An isoleucine in a loop, flanked by a lysine and a proline, marks the site examined here on the target, a DUF6036 domain-containing protein. The binder is a 63-residue minibinder. All structures and outcomes below are predictions from a model, and none has been checked by experiment.

Target sequence: MFYEEIIRKLNNAGVRYAIVGGVAVNLHGHIRMTADLDIVLELEDNNLAKAITTLRESGFSCKIPVDPMGLADSNTRNDWIKNKNMKALNFYRDTEEVDLVVDSPVKYEEAEKTIFAVKDISYPVVSKEDLIKMKEVTNRDHDKDDIRKLKILIDIELDNK

Starting binder sequence: SREALFQRFKRVNKDFFEDKGYTDFFDDAGKRKMFEEFLERRAAAGEPVNEDFPDEQLSLAPF

Backbone model:
Amino acid sequence: MFYEEIIRKLNNAGVRYAIVGGVAVNLHGHIRMTADLDIVLELEDNNLAKAITTLRESGFSCKIPVDPMGLADSNTRNDWIKNKNMKALNFYRDTEEVDLVVDSPVKYEEAEKTIFAVKDISYPVVSKEDLIKMKEVTNRDHDKDDIRKLKILIDIELDNK
Amino acid sequence: SREALFQRFKRVNKDFFEDKGYTDFFDDAGKRKMFEEFLERRAAAGEPVNEDFPDEQLSLAPF
């Protein structure tokens, strides 16, 4: 996993999050090139502060000219999401990028999660079914391919029961 | 010109702004600040900062 270090640190900090996007698809069994880590989080002040502190201490910077700790303040967060239509707060370190997704069609609390243990690291991943729901909203060409493959993986899982 | 490069920067990054939800987050002055910081990062990395580089090198998206 190309973001192994940051996942370990998020887990150690007790951040409540789940992996979505391309890394989630890879972990469910469809390997493809992806450069970005996308996560959904519980949108709660302490949880977001932990996540942002973990990213900053790991050398990630925010790509837009805001104080990213604004997301960890409920009044500022609500203004950014509801009044300014923020979808994700993007962080970068060299060529590595992490998105904190704040407008997911399936909220962290409602999302079904699967834990993948790879070596000594636990990867909390949004279920294949919920990933399909998320990708149906964006529905780009890449999302259509991911949906098709996730449906195949679901069918395989049902046949093996 | 610098202004022409800024207009290209806005055009090239329209999808990035829409994808992340930044289209309404920043007015034109805020987008200009992002553009200037982008150019500063390129200069600090030793990369060309001129009006001839291709649109792909103006992108805030990773690829």
């Amino acid at each position: 996993m190309f973001y192994e270090e940051i996942i370990r640190k998020l887990n150690n900090a007790g951040v409540r999050y789940a992996i979505v996007g391309g890394v989630a698809v890879n972990l469910h069994g469809h390997i493809r090139m992806t450069a970005d880590l996308d996560i959904v989080l519980e949108l709660e002040d302490n949880n977001l502060a932990k996540a942002i502190t973990t990213l900053r201490e790991s050398g990630f910077s925010c790509k837009i000219p805001v104080d990213p700790m604004g997301l960890a303040d409920s009044n500022t967060r609500n203004d950014w999401i509801k009044n300014k239509n923020m979808k994700a707060l993007n962080f970068y370190r060299d060529t590595e990028e992490v998105d904190l997704v704040v407008d997911s069609p399936v909220k962290y609390e409602e999302a079904e999660k699967t834990i993948f243990a790879v070596k000594d690291i636990s990867y909390p991943v949004v279920s294949k079914e919920d990933l399909i729901k998320m990708k149906e909203v964006t529905n780009r060409d890449h999302d259509k391919d991911d949906i098709r493959k996730l449906k195949i993986l679901i069918d395989i899982e049902l046949d093996n029961k | 010109s610098r202004e022409a490069l800024f207009q290209r920067f806005k055009r090239v990054n329209k999808d990035f702004f829409e994808d992340k939800g930044y289209t309404d987050f920043f007015d034109d002055a805020g987008k200009r600040k992002m553009f200037e910081e982008f150019l500063e990062r390129r200069a600090a990395a030793g990369e060309p900062v001129n009006e001839d580089f291709p649109d792909e090198q103006l992108s805030l998206a990773p690829f």

The target offers a largely nonpolar surface made of I64, P65, V66, W80 and M86, a stretch of backbone from K87 to N90, and charged side chains including D99 and R140. The binder meets these with helix 1, helix 2, the loop between them and its C-terminal tail. Each round makes one or more swaps in the reference, the best design up to that point, and is judged against it. The starting design is the first reference.

Round 1 makes the swap D19Y in helix 1, where the aspartate forms a salt bridge with target R140. Per the model, binding moves downward relative to the reference, and the swap is dropped. The variant cannot be placed reliably, but the loss of a negative charge opposite the arginine is a plausible cause.

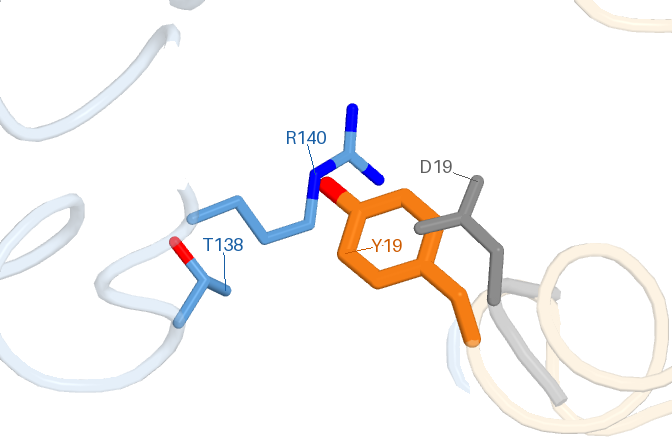
Binder swap D19Y near target T138 and R140, with the old side chain in gray, the new one in orange and target residues in blue. The close-ups each come from a single predicted structure, whose polar contacts are dashed; the text counts only contacts that most of the models share.

Round 2 combines Y22S and M34Y. The loop tyrosine lies against target I64 and M86 and hydrogen-bonds to the backbone of A88 and N90, while the helix 2 methionine rests on target I64 and P65. The complex is predicted to form less readily, so neither swap is kept. The new contacts are uncertain. Serine is probably too short to do the tyrosine's work, though either swap could be responsible.

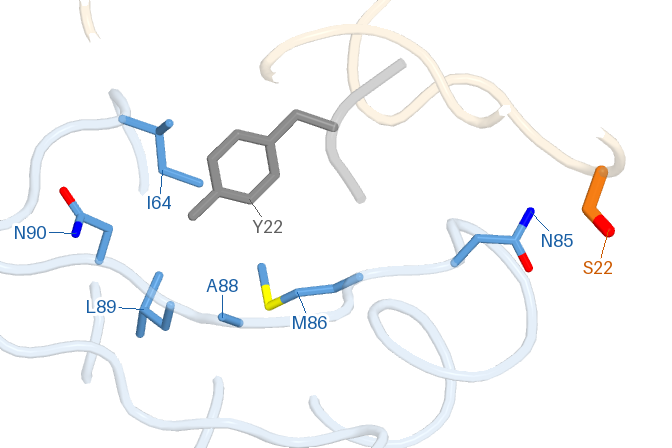
Y22S laid onto the reference pose, with target I64, M86, A88 and N90 among the residues drawn.

Round 3 tests M34A alone, trimming the side chain that covers target I64 and P65. The swap is expected to leave a weaker binder and is set aside. No dependable arrangement of the complex emerges. With the surrounding binder residues unchanged, alanine presumably leaves part of this nonpolar loop uncovered.

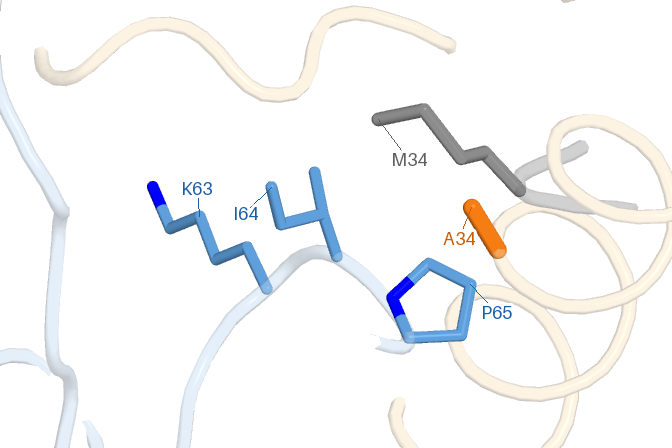
M34A beside target K63, I64 and P65.

Round 4 pairs E18Y with K20W in helix 1. Binder E18 makes a backbone hydrogen bond to target K87. Binder K20 pairs its backbone with that of target K87 and A88, and its side chain lies along target D99 in a salt bridge. The prediction is a probable impairment, and the reference stands. The variant's position is unresolved. Tryptophan cannot keep the salt bridge, but that loss is not separable from the effect of E18Y.

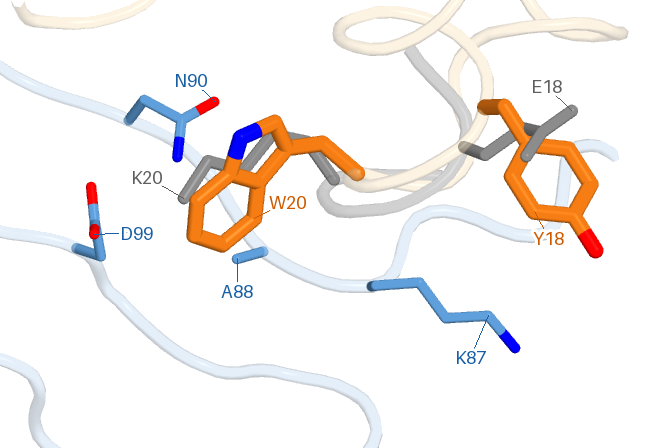
K20W and E18Y with target K87, A88, N90 and D99.

Round 5 introduces F25D in the binder loop, where the phenyl ring sits among target V66, W80, K84 and M86. Modelled binding falls, and phenylalanine stays. Although the aspartate's contacts cannot be assigned, a short charged group is costly to strip of water and likely suits this mostly hydrophobic patch poorly.

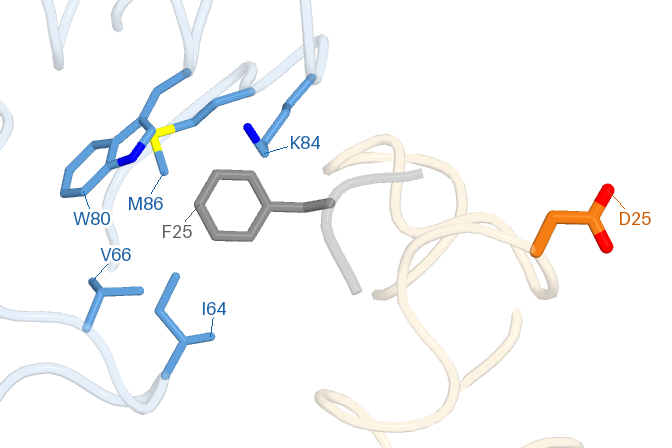
F25D superposed on the reference pose, with target I64, V66, W80, K84 and M86.

Round 6 makes M34Y by itself, again replacing the methionine over target I64 and P65. Upon this swap the complex is computed to form less readily, so it is not retained. The model settles on no clear binding mode. A rigid ring with a polar tip may fit where a flexible methionine sits only with difficulty, which could also account for some of the loss in round 2.

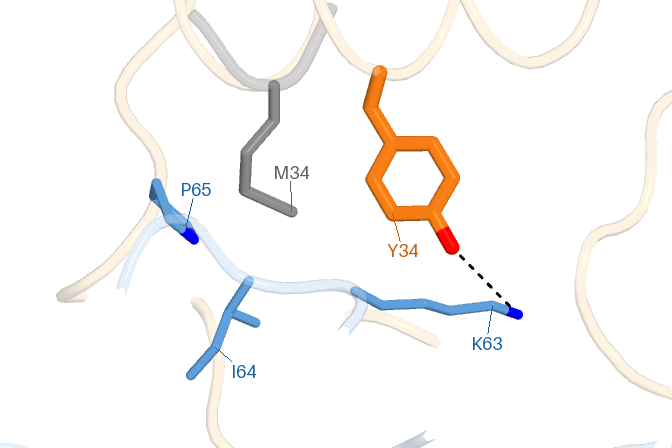
M34Y beside target K63, I64 and P65.

Round 7 joins K20F to Y22L, replacing the lysine paired with target D99 and the tyrosine that spans target I64, M86 and the backbone of A88 and N90. Swapping in both is predicted to give a weaker binder, and both are discarded. No trustworthy contacts are available. Neither new side chain can make a salt bridge or a hydrogen bond, so lost polar contacts are a likely cause, in unknown shares.

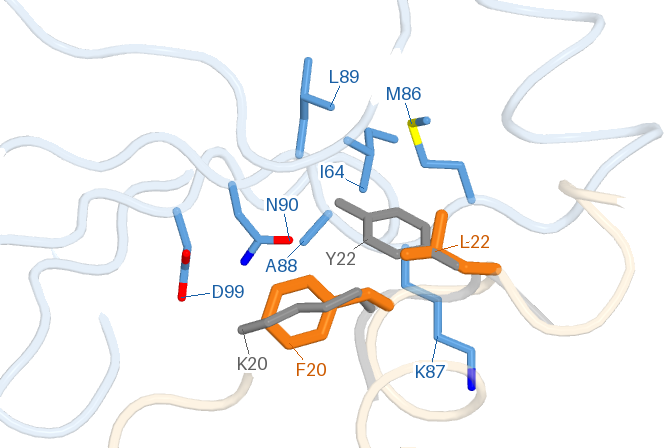
K20F and Y22L with target residues including I64, M86, A88, N90 and D99.

Round 8 tries F26W at a loop position that touches target I64, P65 and V66. The computed verdict is a probable impairment, and the reference is unchanged. Where the indole would lie is unclear, but it may be too bulky for the space against this target loop.

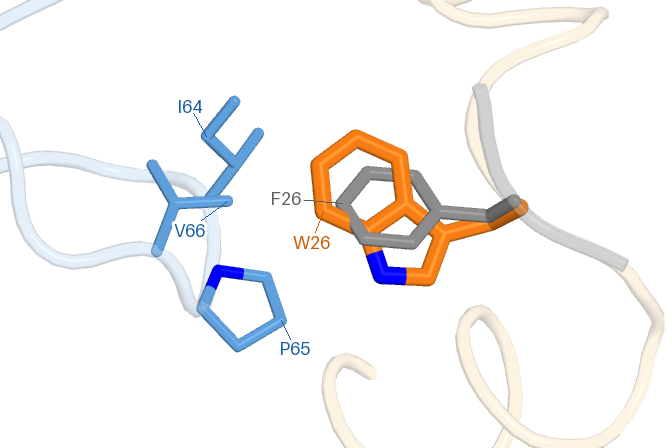
F26W next to target I64, P65 and V66.

Round 9 makes F25E, exchanging the ring held among target V66, W80, K84 and M86. In the model, binding moves down, and the swap is rejected. The complex is poorly defined. Glutamate reaches farther than aspartate yet also loses to phenylalanine, suggesting that the patch needs nonpolar surface more than a partner for target K84.

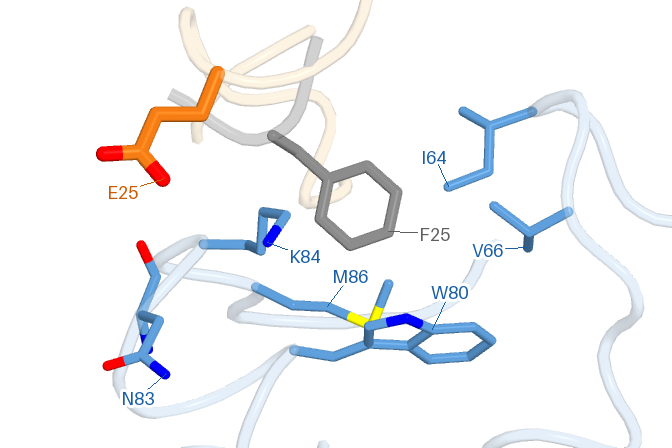
F25E with target residues including V66, W80, K84 and M86.

Round 10 combines two loop swaps, G21L and F26I. The glycine only grazes target K84, N85, M86 and K87, and the phenylalanine lies on target I64, P65 and V66. The complex is expected to form less readily, and neither swap goes forward. No firm placement is obtained. Leucine may crowd the target or strain a turn that suits glycine, or the β-branched isoleucine may fit badly.

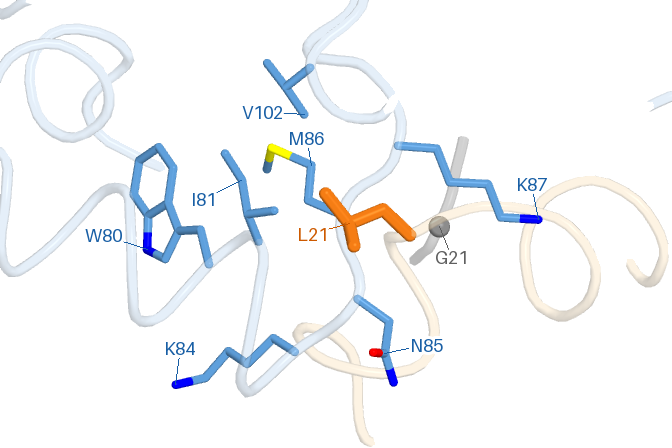
G21L laid onto the reference pose, with target K84, N85, M86 and K87 among the residues drawn.

Round 11 tests K20Q, altering only the lysine that pairs with target D99 and the backbone of K87 and A88. The swap leaves a weaker binder in the prediction, so lysine remains. The glutamine's contacts are undetermined. It could in principle make the same backbone hydrogen bonds, which points to the positive charge as the missing feature.

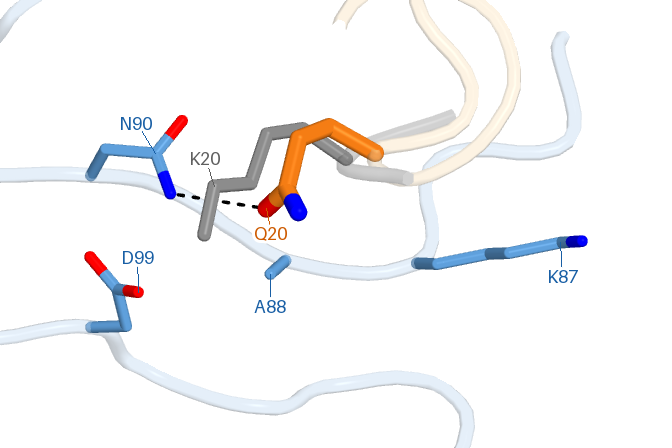
K20Q with target K87, A88, N90 and D99.

Round 12 places F26R where the ring meets target I64, P65 and V66. The model indicates a probable impairment, and the swap is not adopted. It offers no credible geometry for the variant, but these nonpolar side chains would give a guanidinium group little in return for the water it sheds.

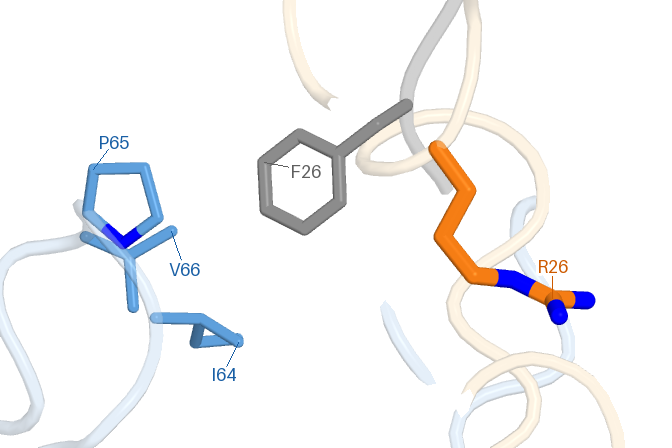
F26R superposed on the reference pose, next to target I64, P65 and V66.

Round 13 combines F16W in helix 1 with M34A in helix 2. The phenylalanine touches target K63, and the methionine covers target I64 and P65. Per the model, binding moves upward, and the double variant becomes the reference. Binder W16 keeps target K63 and extends to I64 and N90, binder A34 retains target P65, and binder K20 gains contact with target N90. Because M34A alone is unfavorable in round 3, the gain is attributable to the tryptophan, which plausibly takes over the covering of target I64. Whether alanine helps by making room for it is not tested.

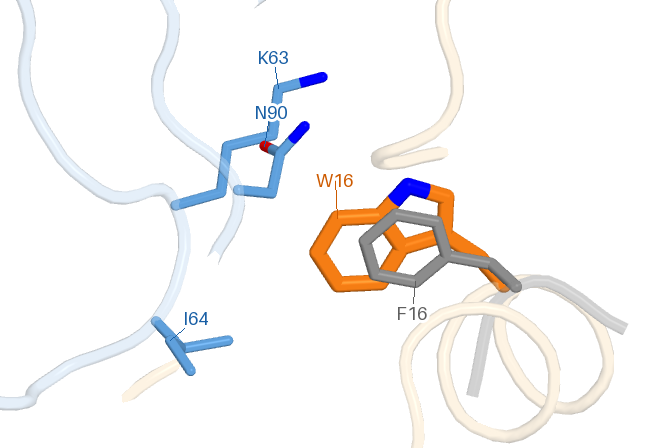
F16W with target K63, I64 and N90.

Round 14 makes L60Y in the binder's tail, where the leucine rests against target K63 and forms a backbone hydrogen bond to it. The complex is predicted to form far less readily, and leucine is kept. The variant has no well-supported position. A larger ring might displace the tail and its hydrogen bond, but the known contacts do not explain so large a loss.

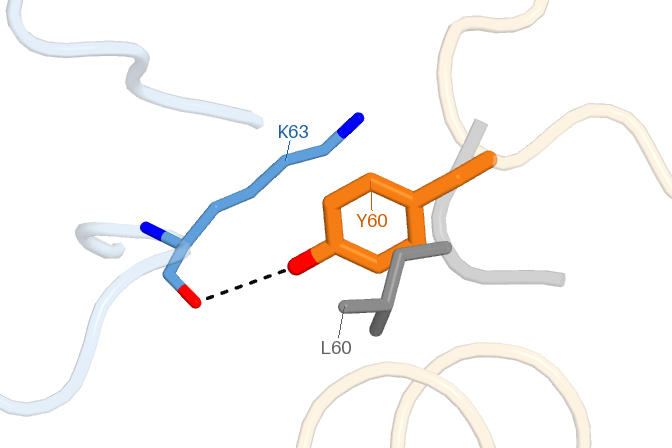
L60Y beside target K63.

Round 15 introduces F25K at the ring surrounded by target V66, W80, K84 and M86. The swap is expected to leave a much weaker binder and is dropped. The lysine cannot be located with any certainty. Charges of both signs now fare badly here, consistent with a need for hydrophobic packing, and repulsion from target K84 may add to the cost.

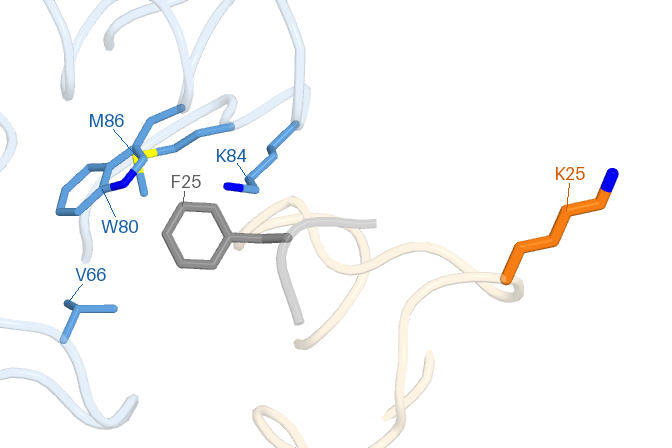
F25K laid onto the reference pose, with target V66, W80, K84 and M86.

Round 16 pairs D19E with K33R. The aspartate bridges to target R140, and the helix 2 lysine leans on target P65. The prediction is a probable wash, so the reference keeps D19 and K33. Binder E19 makes the same salt bridge, and binder R33 lies on the same proline. Each swap preserves both charge and contact, which likely explains why little changes.

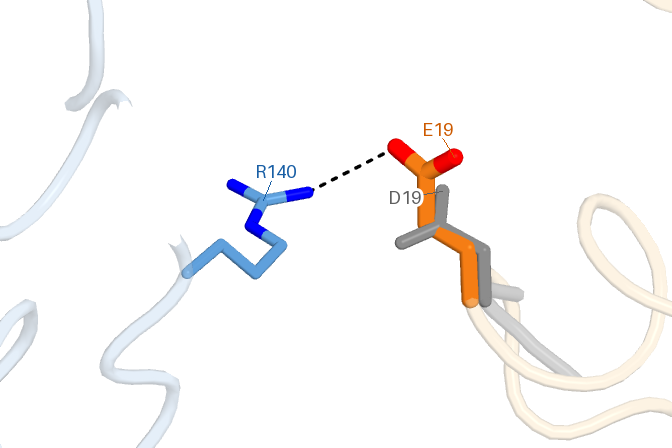
D19E opposite target R140.

Round 17 makes W16F and G21W together. The tryptophan contacts target K63, I64 and N90, while the glycine only brushes the target from K84 to K87. Computed binding moves sharply downward, and neither swap is kept. The resulting interface is unresolved. Reverting position 16 recreates the unfavorable F16 and A34 pairing of round 3, and a bulky residue at 21 may compound the damage.

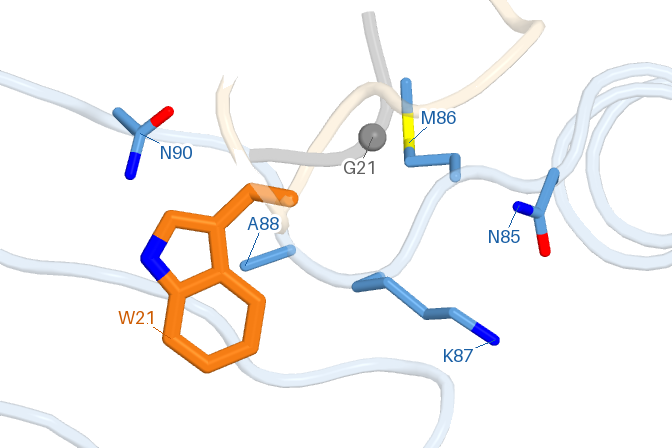
G21W with target N85, M86, K87, A88 and N90.

Round 18 tests E37M in helix 2, where the glutamate makes only glancing contact with target P65. Upon this swap the complex is predicted to form more readily, and the variant becomes the reference. Binder M37 settles onto target I64 and P65, and binder R41 gains contact with target K63. Replacing a carboxylate with a flexible nonpolar chain probably extends the hydrophobic cover over this loop.

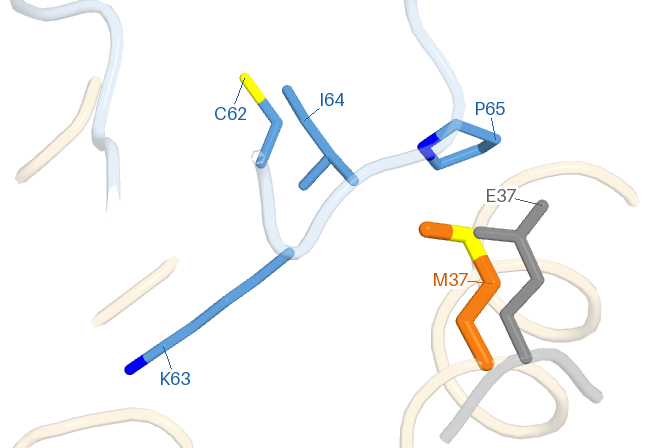
E37M beside target C62, K63, I64 and P65.

Round 19 makes F26L, replacing the ring that lies on target I64, P65 and V66. Swapping in leucine is predicted to leave a much stronger binder, and it is carried forward. Binder L26 keeps target I64 and P65 but gives up V66. Binder F25 and A34 now both reach target I64, and F25 gains a backbone-to-backbone hydrogen bond with target K84. A smaller nonpolar residue seems to let its neighbors sit closer, which fits the losses with tryptophan and arginine. The isoleucine of round 10 is not a clean comparison, since it comes with G21L and in an earlier reference.

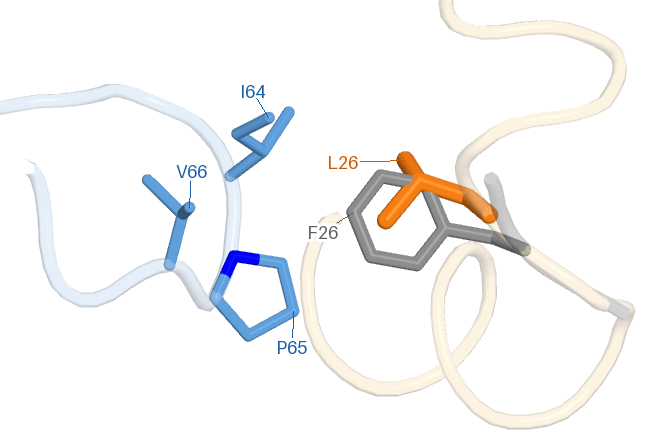
F26L next to target I64, P65 and V66.

The best design overall is that of round 19, which carries F16W, F26L, M34A and E37M. It is predicted to bind far better than the start, and its interface is modelled with confidence.

Final binder sequence: SREALFQRFKRVNKDWFEDKGYTDFLDDAGKRKAFEMFLERRAAAGEPVNEDFPDEQLSLAPF

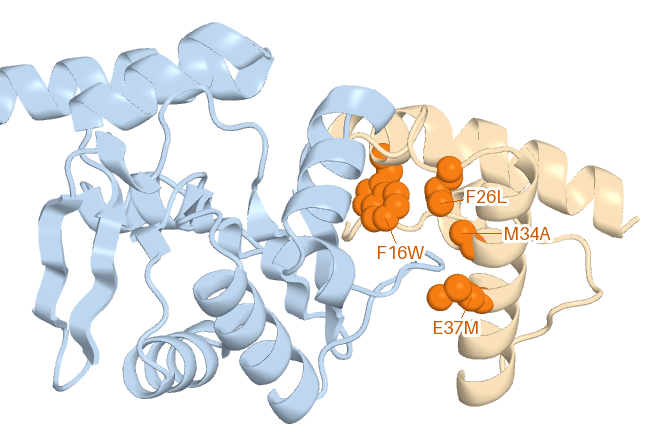
The whole final complex, with the target in pale blue, the binder in pale orange and the side chains that differ from the start as orange spheres.

The predictions favor a binder that encloses target I64 and P65 with nonpolar side chains of matched size: tryptophan at 16, leucine at 26 and methionine at 37, with alanine at 34 acceptable alongside that tryptophan. They favor phenylalanine at binder position 25 for the patch around target V66, W80 and M86. Tyrosine at 22 combines packing with hydrogen bonds to the target backbone, and glycine at 21 also appears worth keeping, although both are varied only together with other swaps.

Around this core, the model prefers a lysine at 20 facing target D99 and an acidic residue at 19 facing target R140, where aspartate and glutamate seem to serve alike, as do lysine and arginine at 33. Leucine at 60 holds the tail against target K63. In the final model, binder E18, D24, R41 and P62 add contacts with target K87, N85, Y92 and E97, respectively, whose individual worth is untested. The predictions argue against charged residues at binder positions 25 and 26, neutral residues at 19 and 20, tryptophan at 26, and tyrosine at 34 or 60.